# Designing a nanobody against an archaeal MazF family protein

An arginine projects from a helix of the target, an archaeal MazF family transcriptional regulator, offering both a positive charge and a long stem for packing. Around it, helix and loops mix charged and hydrophobic side chains.

Target sequence: MKGKIVLIPFPFTDLKTVKKRPALVILEREHDVTVAFISSKIPDHLDKYTVVINKEHLEFKLTGLKVDSTIYLDKLSTVKKDLISGEIGEIGSLLRMQINERLKKIFLL

Starting nanobody: QVQLVETGGGLVQPGGSLKLSCAASGSIARVLLVGWYRQAPGKQRELVATMDYADVTFSEDSVKGRFTISRDNAKNTVYLQMNSLKPEDTAVYYCNANVYGRRSASYWGQGTQVTVSS

Predicted structure:
Amino acid sequence: MKGKIVLIPFPFTDLKTVKKRPALVILEREHDVTVAFISSKIPDHLDKYTVVINKEHLEFKLTGLKVDSTIYLDKLSTVKKDLISGEIGEIGSLLRMQINERLKKIFLL
Amino acid sequence: QVQLVETGGGLVQPGGSLKLSCAASGSIARVLLVGWYRQAPGKQRELVATMDYADVTFSEDSVKGRFTISRDNAKNTVYLQMNSLKPEDTAVYYCNANVYGRRSASYWGQGTQVTVSS
Repeated sequence: MKGKIVLIPFPFTDLKTVKKRPALVILEREHDVTVAFISSKIPDHLDKYTVVINKEHLEFKLTGLKVDSTIYLDKLSTVKKDLISGEIGEIGSLLRMQINERLKKIFLL
Repeated sequence: QVQLVETGGGLVQPGGSLKLSCAASGSIARVLLVGWYRQAPGKQRELVATMDYADVTFSEDSVKGRFTISRDNAKNTVYLQMNSLKPEDTAVYYCNANVYGRRSASYWGQGTQVTVSS
């Protein structure tokens, strides 16, 4: 599953409505996955913690995303696999290389 | 309304080197990705190398170790250093910039010919 873009339930701030949001699978264990948050919000300031994918990106169609989106590599959650409601796409080789290099820089201790 | 102009192409012998330049003219609001592509006669355009807004680079396997993408922000210019050139590197080389904003767009240059021949 690593590199797949999946739909995960995400509660709204009112806690009464659950909406599914895309997330990038970074790590897979037997019962859990760790995912990076994806949003349709594009940050005003671009930095190493984000990867912006717009519709003009060569690999955009492969991701299954519908709009310009941001992957937040510093916003991770570990969730049970049975919460994954669907797989919408994946990152291609260009994005994979880009994200792997970013993860190295972000999580270097 | 970004214009990209490639220079530095030419005829070179196998094992030689060339440095391509891609100068952007006009306003660049936001650049997500810049890159070099190439197209040989009768073939599809293929990715050669890219650089993102955090200076992460990628190079296609066939050119890895031989080609290096870089940029000079002061000159608003992207480079492709090509070493150990082979006849199969013969192609038209294109610069590409992916710009985001309210009017996200992908811009292409006109291309520069690289010919590697004895």

All structures and binding effects here come from computation rather than measurement. Numbering is sequential along each chain and follows no antibody scheme. Each trial makes replacements in the parent sequence, the best binder so far.

## 1. Tyr53→Gln

Tyr53, in the binder's CDR2 loop, lies against target Leu46, Asp47 and Val52, and hydrogen-bonds to Thr50 and the backbone from Thr50 to Val52. Carrying glutamine, the binder forms a weaker predicted interaction than the parent sequence. Gln53 keeps only target Leu46 and the Thr50 backbone, and binder Asp52 loses its hydrogen bond to target Gln98. Either change may contribute.

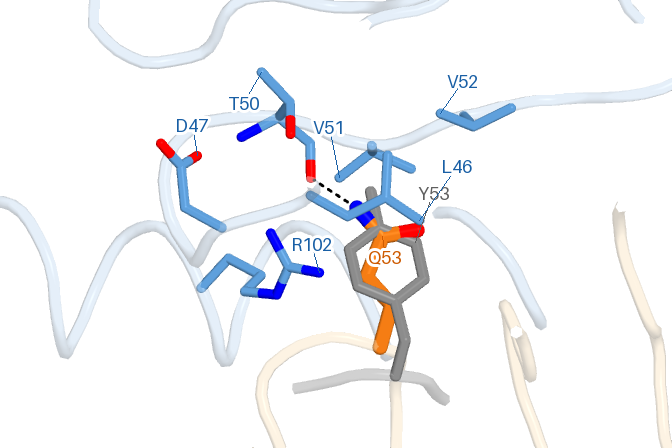
Tyr53→Gln, with the old side chain gray, the new one orange, and target residues including Leu46, Thr50 and Val52 blue. Each close-up shows one of several predicted models, with close polar atoms joined by dashes; only those that persist from model to model count as bonds in the text.

## 2. Ala105→Asn

Ala105 in CDR3 only grazes target Glu56. Asparagine seems to leave predicted affinity intact. It is equally peripheral, which probably explains the tie, and the parent sequence stays.

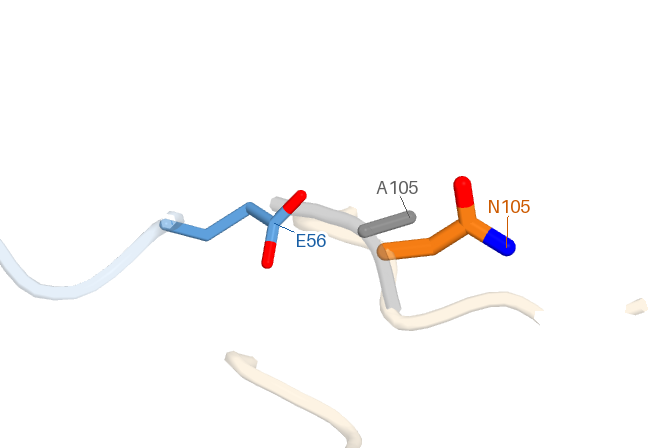
Ala105→Asn beside target Glu56.

## 3. Tyr53→Phe

This replacement removes the hydroxyl from the ring that meets target Leu46 and Thr50. Against the parent sequence, the computed outcome is a wash, so tyrosine stays. Phe53 touches target Leu46, Asp47 and Arg102, suggesting that the tyrosine's hydrogen bonds are dispensable.

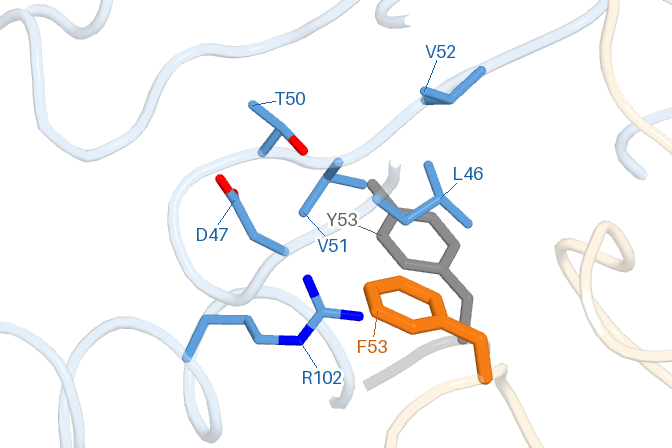
Tyr53→Phe near target Leu46, Asp47, Thr50 and Arg102.

## 4. Tyr53→Trp

A larger ring replaces the tyrosine beside target Leu46 and Val52. The modelled interaction is stronger, and Trp53 joins the parent sequence. It rests on target Leu46 and Arg102, while binder Leu47, Val56 and Phe58 newly reach target Leu58, Met97 and Ser93, respectively. Better overall seating may help, though phenylalanine produces similar contacts without a gain.

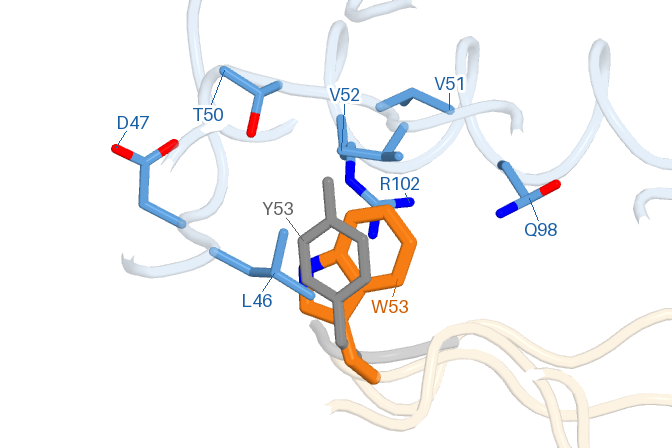
Tyr53→Trp among target Leu46, Val52, Gln98 and Arg102.

## 5. Ala54→Glu

Binder Ala54 scarcely reaches target Arg102. Glutamate seems to enhance predicted affinity and is carried forward. It lies against target Asp47, Lys48 and Arg102 and hydrogen-bonds to the Lys48 backbone. A negative charge plausibly suits the basic side chains here.

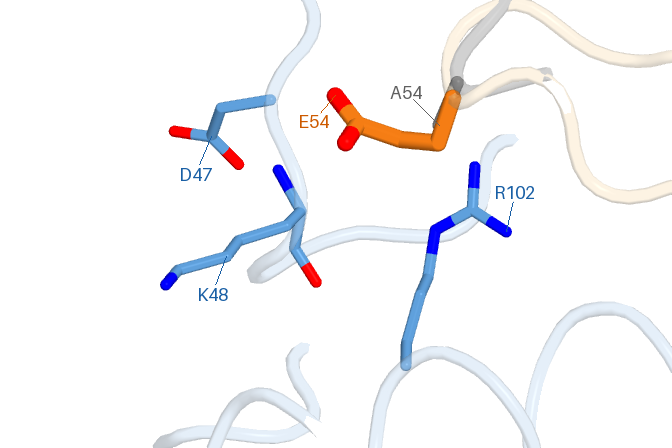
Ala54→Glu with target Asp47, Lys48 and Arg102.

## 6. Glu54→Asp

This replacement shortens the acid touching target Asp47, Lys48 and Arg102. The computed outcome is a draw, and Glu54 stays. Asp54 trades those contacts for a salt bridge to target Lys105, so charge may matter more than the particular partner.

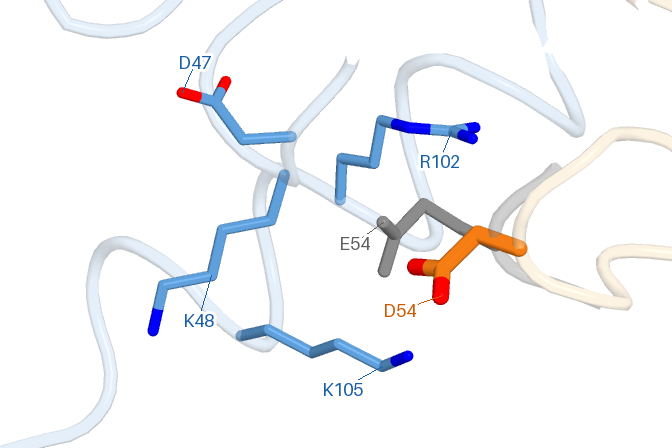
Glu54→Asp near target Lys48, Arg102 and Lys105.

## 7. Leu33→Lys + Trp53→Tyr + Ser104→Leu

Binder Leu33 brushes target His57, Leu94 and Gln98. Trp53 meets target residues including Leu46 and Arg102, and Ser104 hydrogen-bonds to target Asp68. With these replacements, the predicted interaction is far weaker. No reliable bound structure emerges, so the blame cannot be divided.

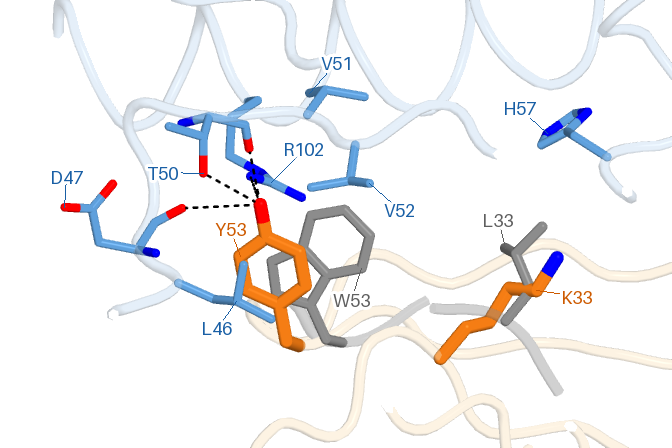
Trp53→Tyr + Leu33→Lys near target Leu46, His57 and Arg102.

## 8. Leu32→Gln + Val56→Ile + Phe58→Tyr

In the binder, Leu32 touches target Leu46, Val52 and Asn54; Val56 meets target Met97 and Glu101; and Phe58 covers target Ser93, Leu94 and Met97. Together the replacements seem to enhance predicted affinity, and all enter the parent sequence.

Gln32 hydrogen-bonds to target Asn54, Ile56 lies along target Glu101 and Arg102, and Tyr58 keeps the old ring's partners. Binder Glu54 also gains a salt bridge to target Arg102, and Tyr100 a hydrogen bond to the target's Asp44 backbone. Added polar pairing may explain the gain, but no single replacement can claim it.

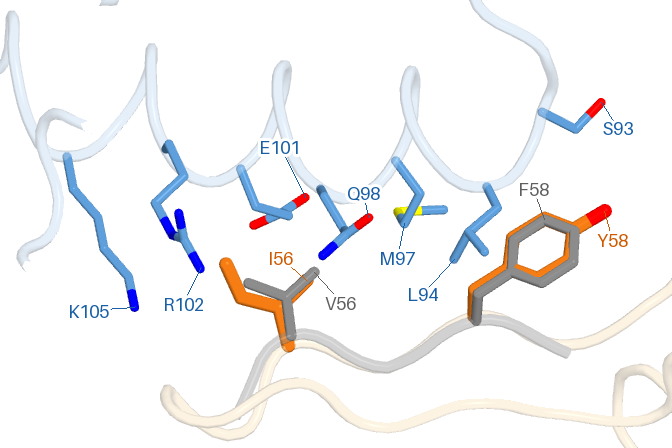
Val56→Ile + Phe58→Tyr along target Leu94, Met97, Glu101 and Arg102.

## 9. Tyr58→Glu

Binder Tyr58 covers Ser93, Leu94 and Met97 on the target helix. The computed outcome for glutamate is a large loss. The binder cannot be placed with confidence, probably because a carboxylate is poor cover for this mostly hydrophobic patch.

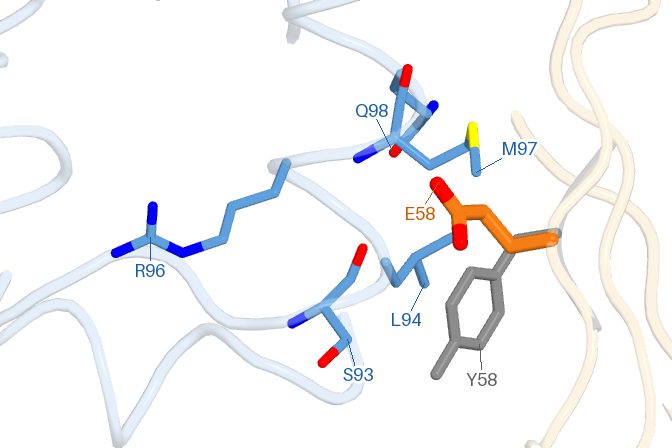
Tyr58→Glu laid onto the parent's pose, near target Ser93, Leu94 and Met97.

## 10. Trp53→Asn

Binder Trp53 now contacts target Leu46, Asp47 and Arg102. Carrying asparagine, the binder matches the parent sequence in predicted strength, and tryptophan stays. Asn53 still touches target Leu46 and hydrogen-bonds to Arg102 and the Asp47 backbone, perhaps compensating for the lost ring.

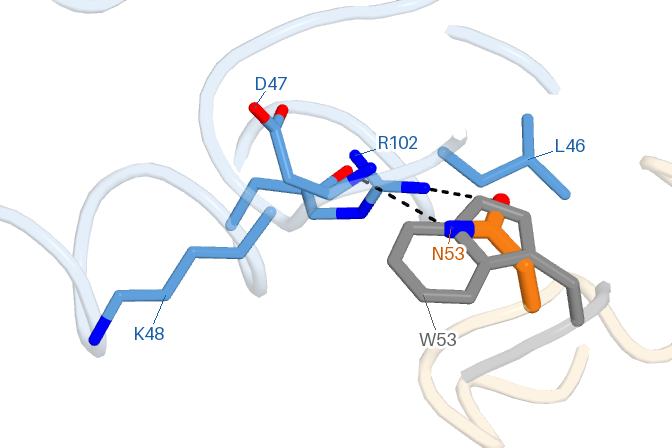
Trp53→Asn with target Leu46, Asp47 and Arg102.

## 11. Ile56→Ser

Binder Ile56 rests against target Glu101 and Arg102. Serine seems to diminish predicted affinity sharply. It retains only Glu101, while binder Asp52 loses its bond to target Gln98, Tyr58 leaves target Leu94, and Glu54 switches from target Arg102 to Lys105. Nonpolar bulk here probably steadies CDR2 against the helix.

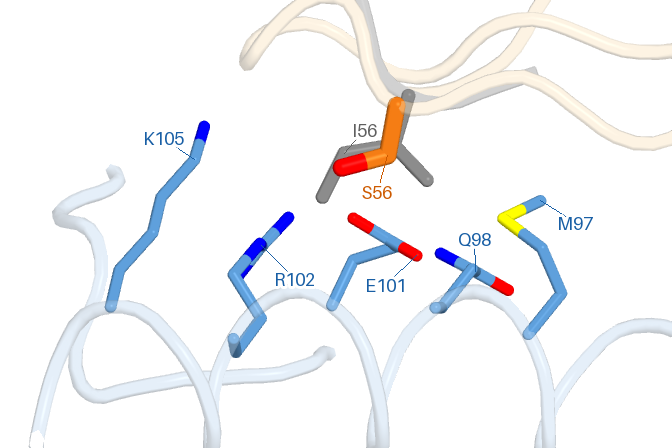
Ile56→Ser near target Gln98, Glu101, Arg102 and Lys105.

## 12. Asp52→Ala + Tyr100→Phe + Ser106→Asn

Binder Asp52 hydrogen-bonds to target Gln98 and forms a salt bridge with Arg102. In CDR3, Tyr100 contacts target Ile42, Leu46, Val52 and the Asp44 backbone, while Ser106 touches target Glu56. The computed outcome is a heavy loss, with no dependable complex. Removing the carboxylate and the tyrosine hydroxyl may both cost polar bonds, but their effects are not separated.

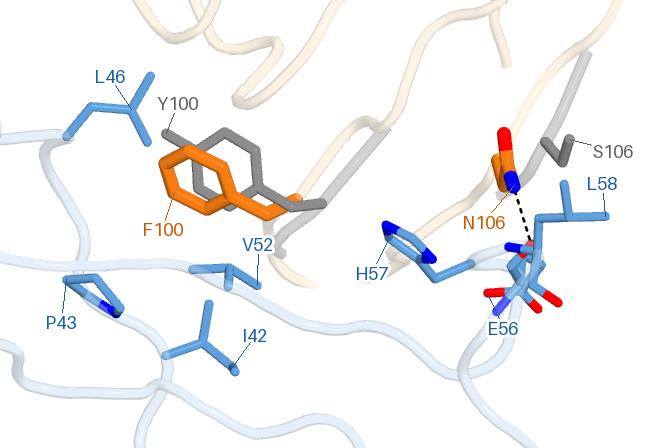
Tyr100→Phe + Ser106→Asn near target Ile42, Leu46, Val52 and Glu56.

## 13. Asp52→Arg

This replacement reverses the charge facing target Gln98 and Arg102. The modelled interaction is far weaker than that of the parent sequence, and the binder's position becomes uncertain. Loss of the salt bridge is a likely cause, perhaps compounded by repulsion and crowding.

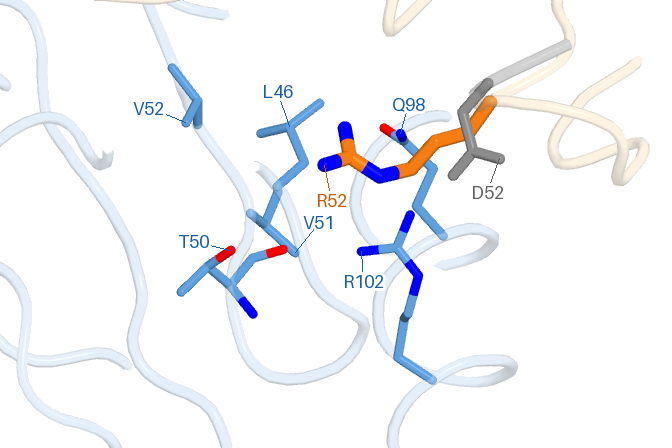
Asp52→Arg laid onto the parent's pose, near target Gln98 and Arg102.

## 14. Trp53→Ile

A branched aliphatic side chain replaces the ring against target Leu46, Asp47 and Arg102. Predicted affinity seems unchanged, so Trp53 remains. Ile53 keeps target Leu46 and Asp47, while binder Glu54 shifts toward target Lys105. In this parent sequence, a ring appears unnecessary, possibly because neighbouring contacts adjust.

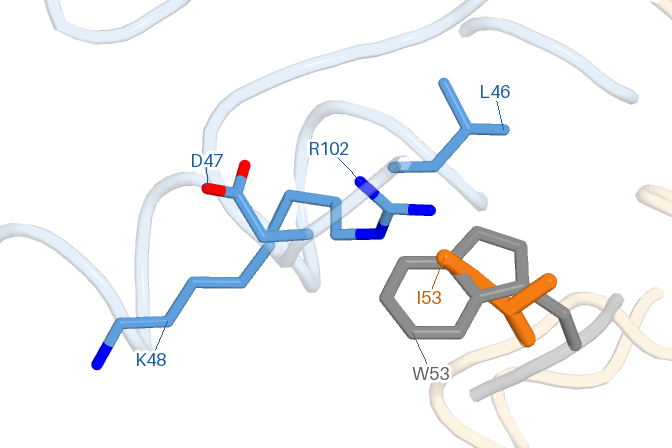
Trp53→Ile beside target Leu46, Asp47 and Arg102.

## 15. Gln32→Val

Gln32 in CDR1 leans on target Val52 and hydrogen-bonds to Asn54. The computed outcome for valine is a large loss. Packing on target Val52 survives, but the hydrogen bond disappears, as do those from binder Tyr100 and Ser104 to target Asp44 and Glu56. Glutamine's reach and amide may therefore also help position CDR3.

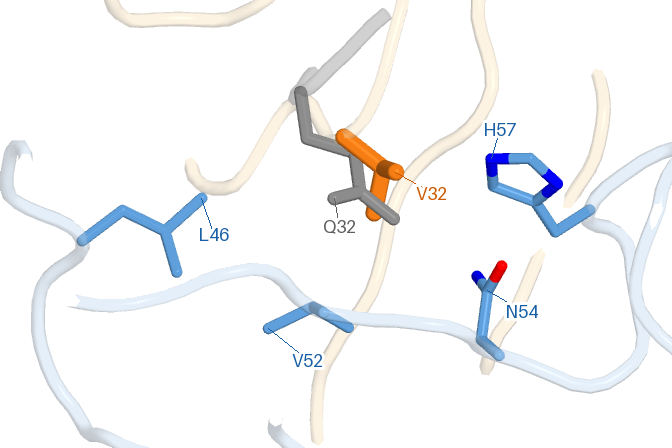
Gln32→Val near target Val52 and Asn54.

## 16. Asp52→His

A larger, mostly neutral ring replaces the acid paired with target Gln98 and Arg102. Carrying it, the binder forms a far weaker predicted interaction, without a trustworthy pose. Together with the arginine result, this suggests that the site prefers a small acid.

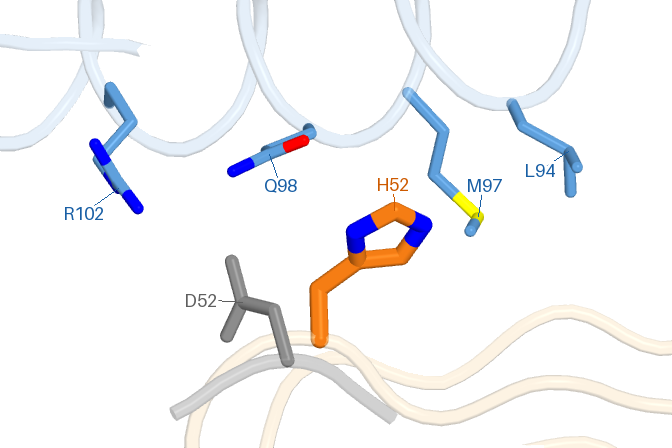
Asp52→His near target Leu94, Gln98 and Arg102.

## 17. Arg30→Asn

Arg30 in CDR1 only skims target Pro43 and Asp44. Asparagine seems to diminish predicted affinity. It still brushes Asp44, and the contacts do not explain the decline, though longer-range attraction to that acid may be lost.

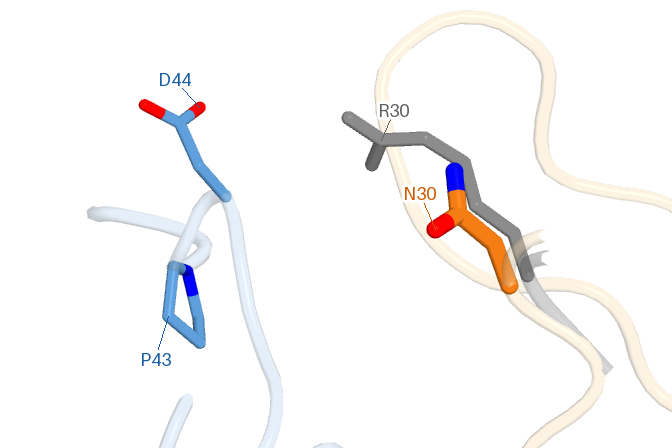
Arg30→Asn beside target Pro43 and Asp44.

## 18. Asn98→Arg

Binder Asn98 hydrogen-bonds to target Asn54. Relative to the parent sequence, the computed outcome for arginine is a severe loss. No convincing complex results, perhaps because the long, charged side chain cannot fit where the small amide sits.

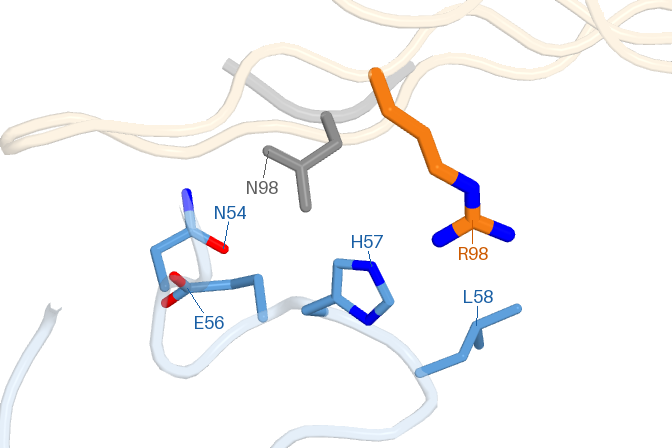
Asn98→Arg near target Asn54, Glu56 and His57.

## 19. Gln32→Trp

This replacement puts a bulky ring where glutamine meets target Val52 and Asn54. The predicted interaction is far weaker, and the binding geometry is unresolved. Tryptophan, like valine, lacks the amide that pairs with Asn54, and it may also crowd the site.

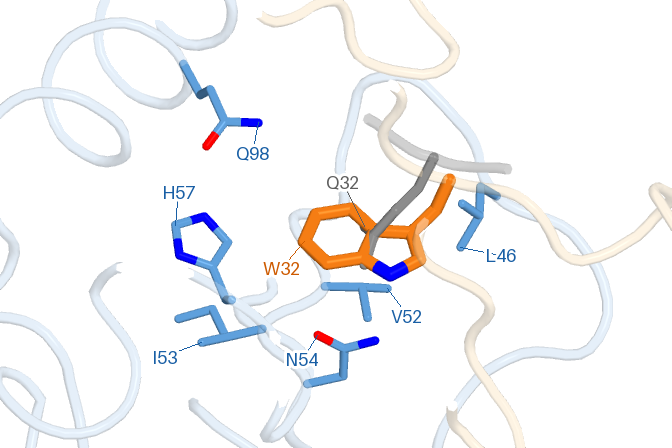
Gln32→Trp among target Leu46, Val52, Asn54 and His57.

## What this target wants

The best design comes from trial 8 and carries Leu32→Gln + Tyr53→Trp + Ala54→Glu + Val56→Ile + Phe58→Tyr. It is predicted to bind far better than the starting nanobody, with a confidently modelled interface.

Final sequence: QVQLVETGGGLVQPGGSLKLSCAASGSIARVQLVGWYRQAPGKQRELVATMDWEDITYSEDSVKGRFTISRDNAKNTVYLQMNSLKPEDTAVYYCNANVYGRRSASYWGQGTQVTVSS

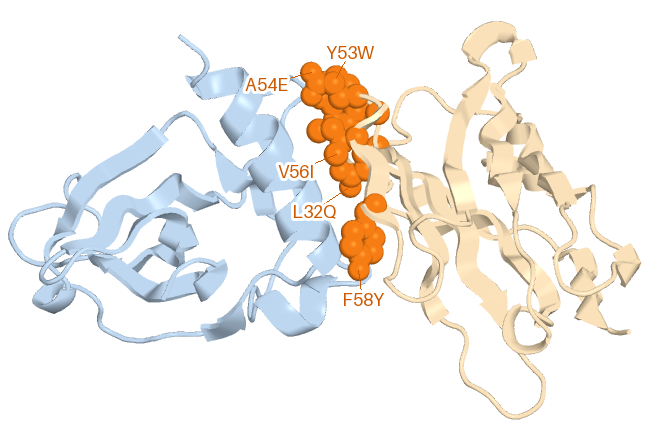
The final complex, with the target pale blue, the binder pale orange and side chains that differ from the start as orange spheres.

Around target Arg102, the predictions favor acidic binder residues: aspartate at position 52, which also bonds to target Gln98, and either glutamate or aspartate at 54. Along the same helix, they favor nonpolar bulk at binder position 56 and an aromatic ring at 58, over target Leu94 and Met97. Binder position 53, against target Leu46, is more permissive. Tryptophan beats tyrosine and glutamine falls short, yet asparagine and isoleucine match tryptophan in the final background.

At target Asn54, the predictions favor the amides of binder Gln32 and Asn98, with Tyr100 covering the nearby hydrophobic residues and Arg30 retained at the edge. They argue against replacing those amides with bulky or nonpolar groups, removing the acid at binder position 52, shrinking 56 to serine, or putting an acid at 58.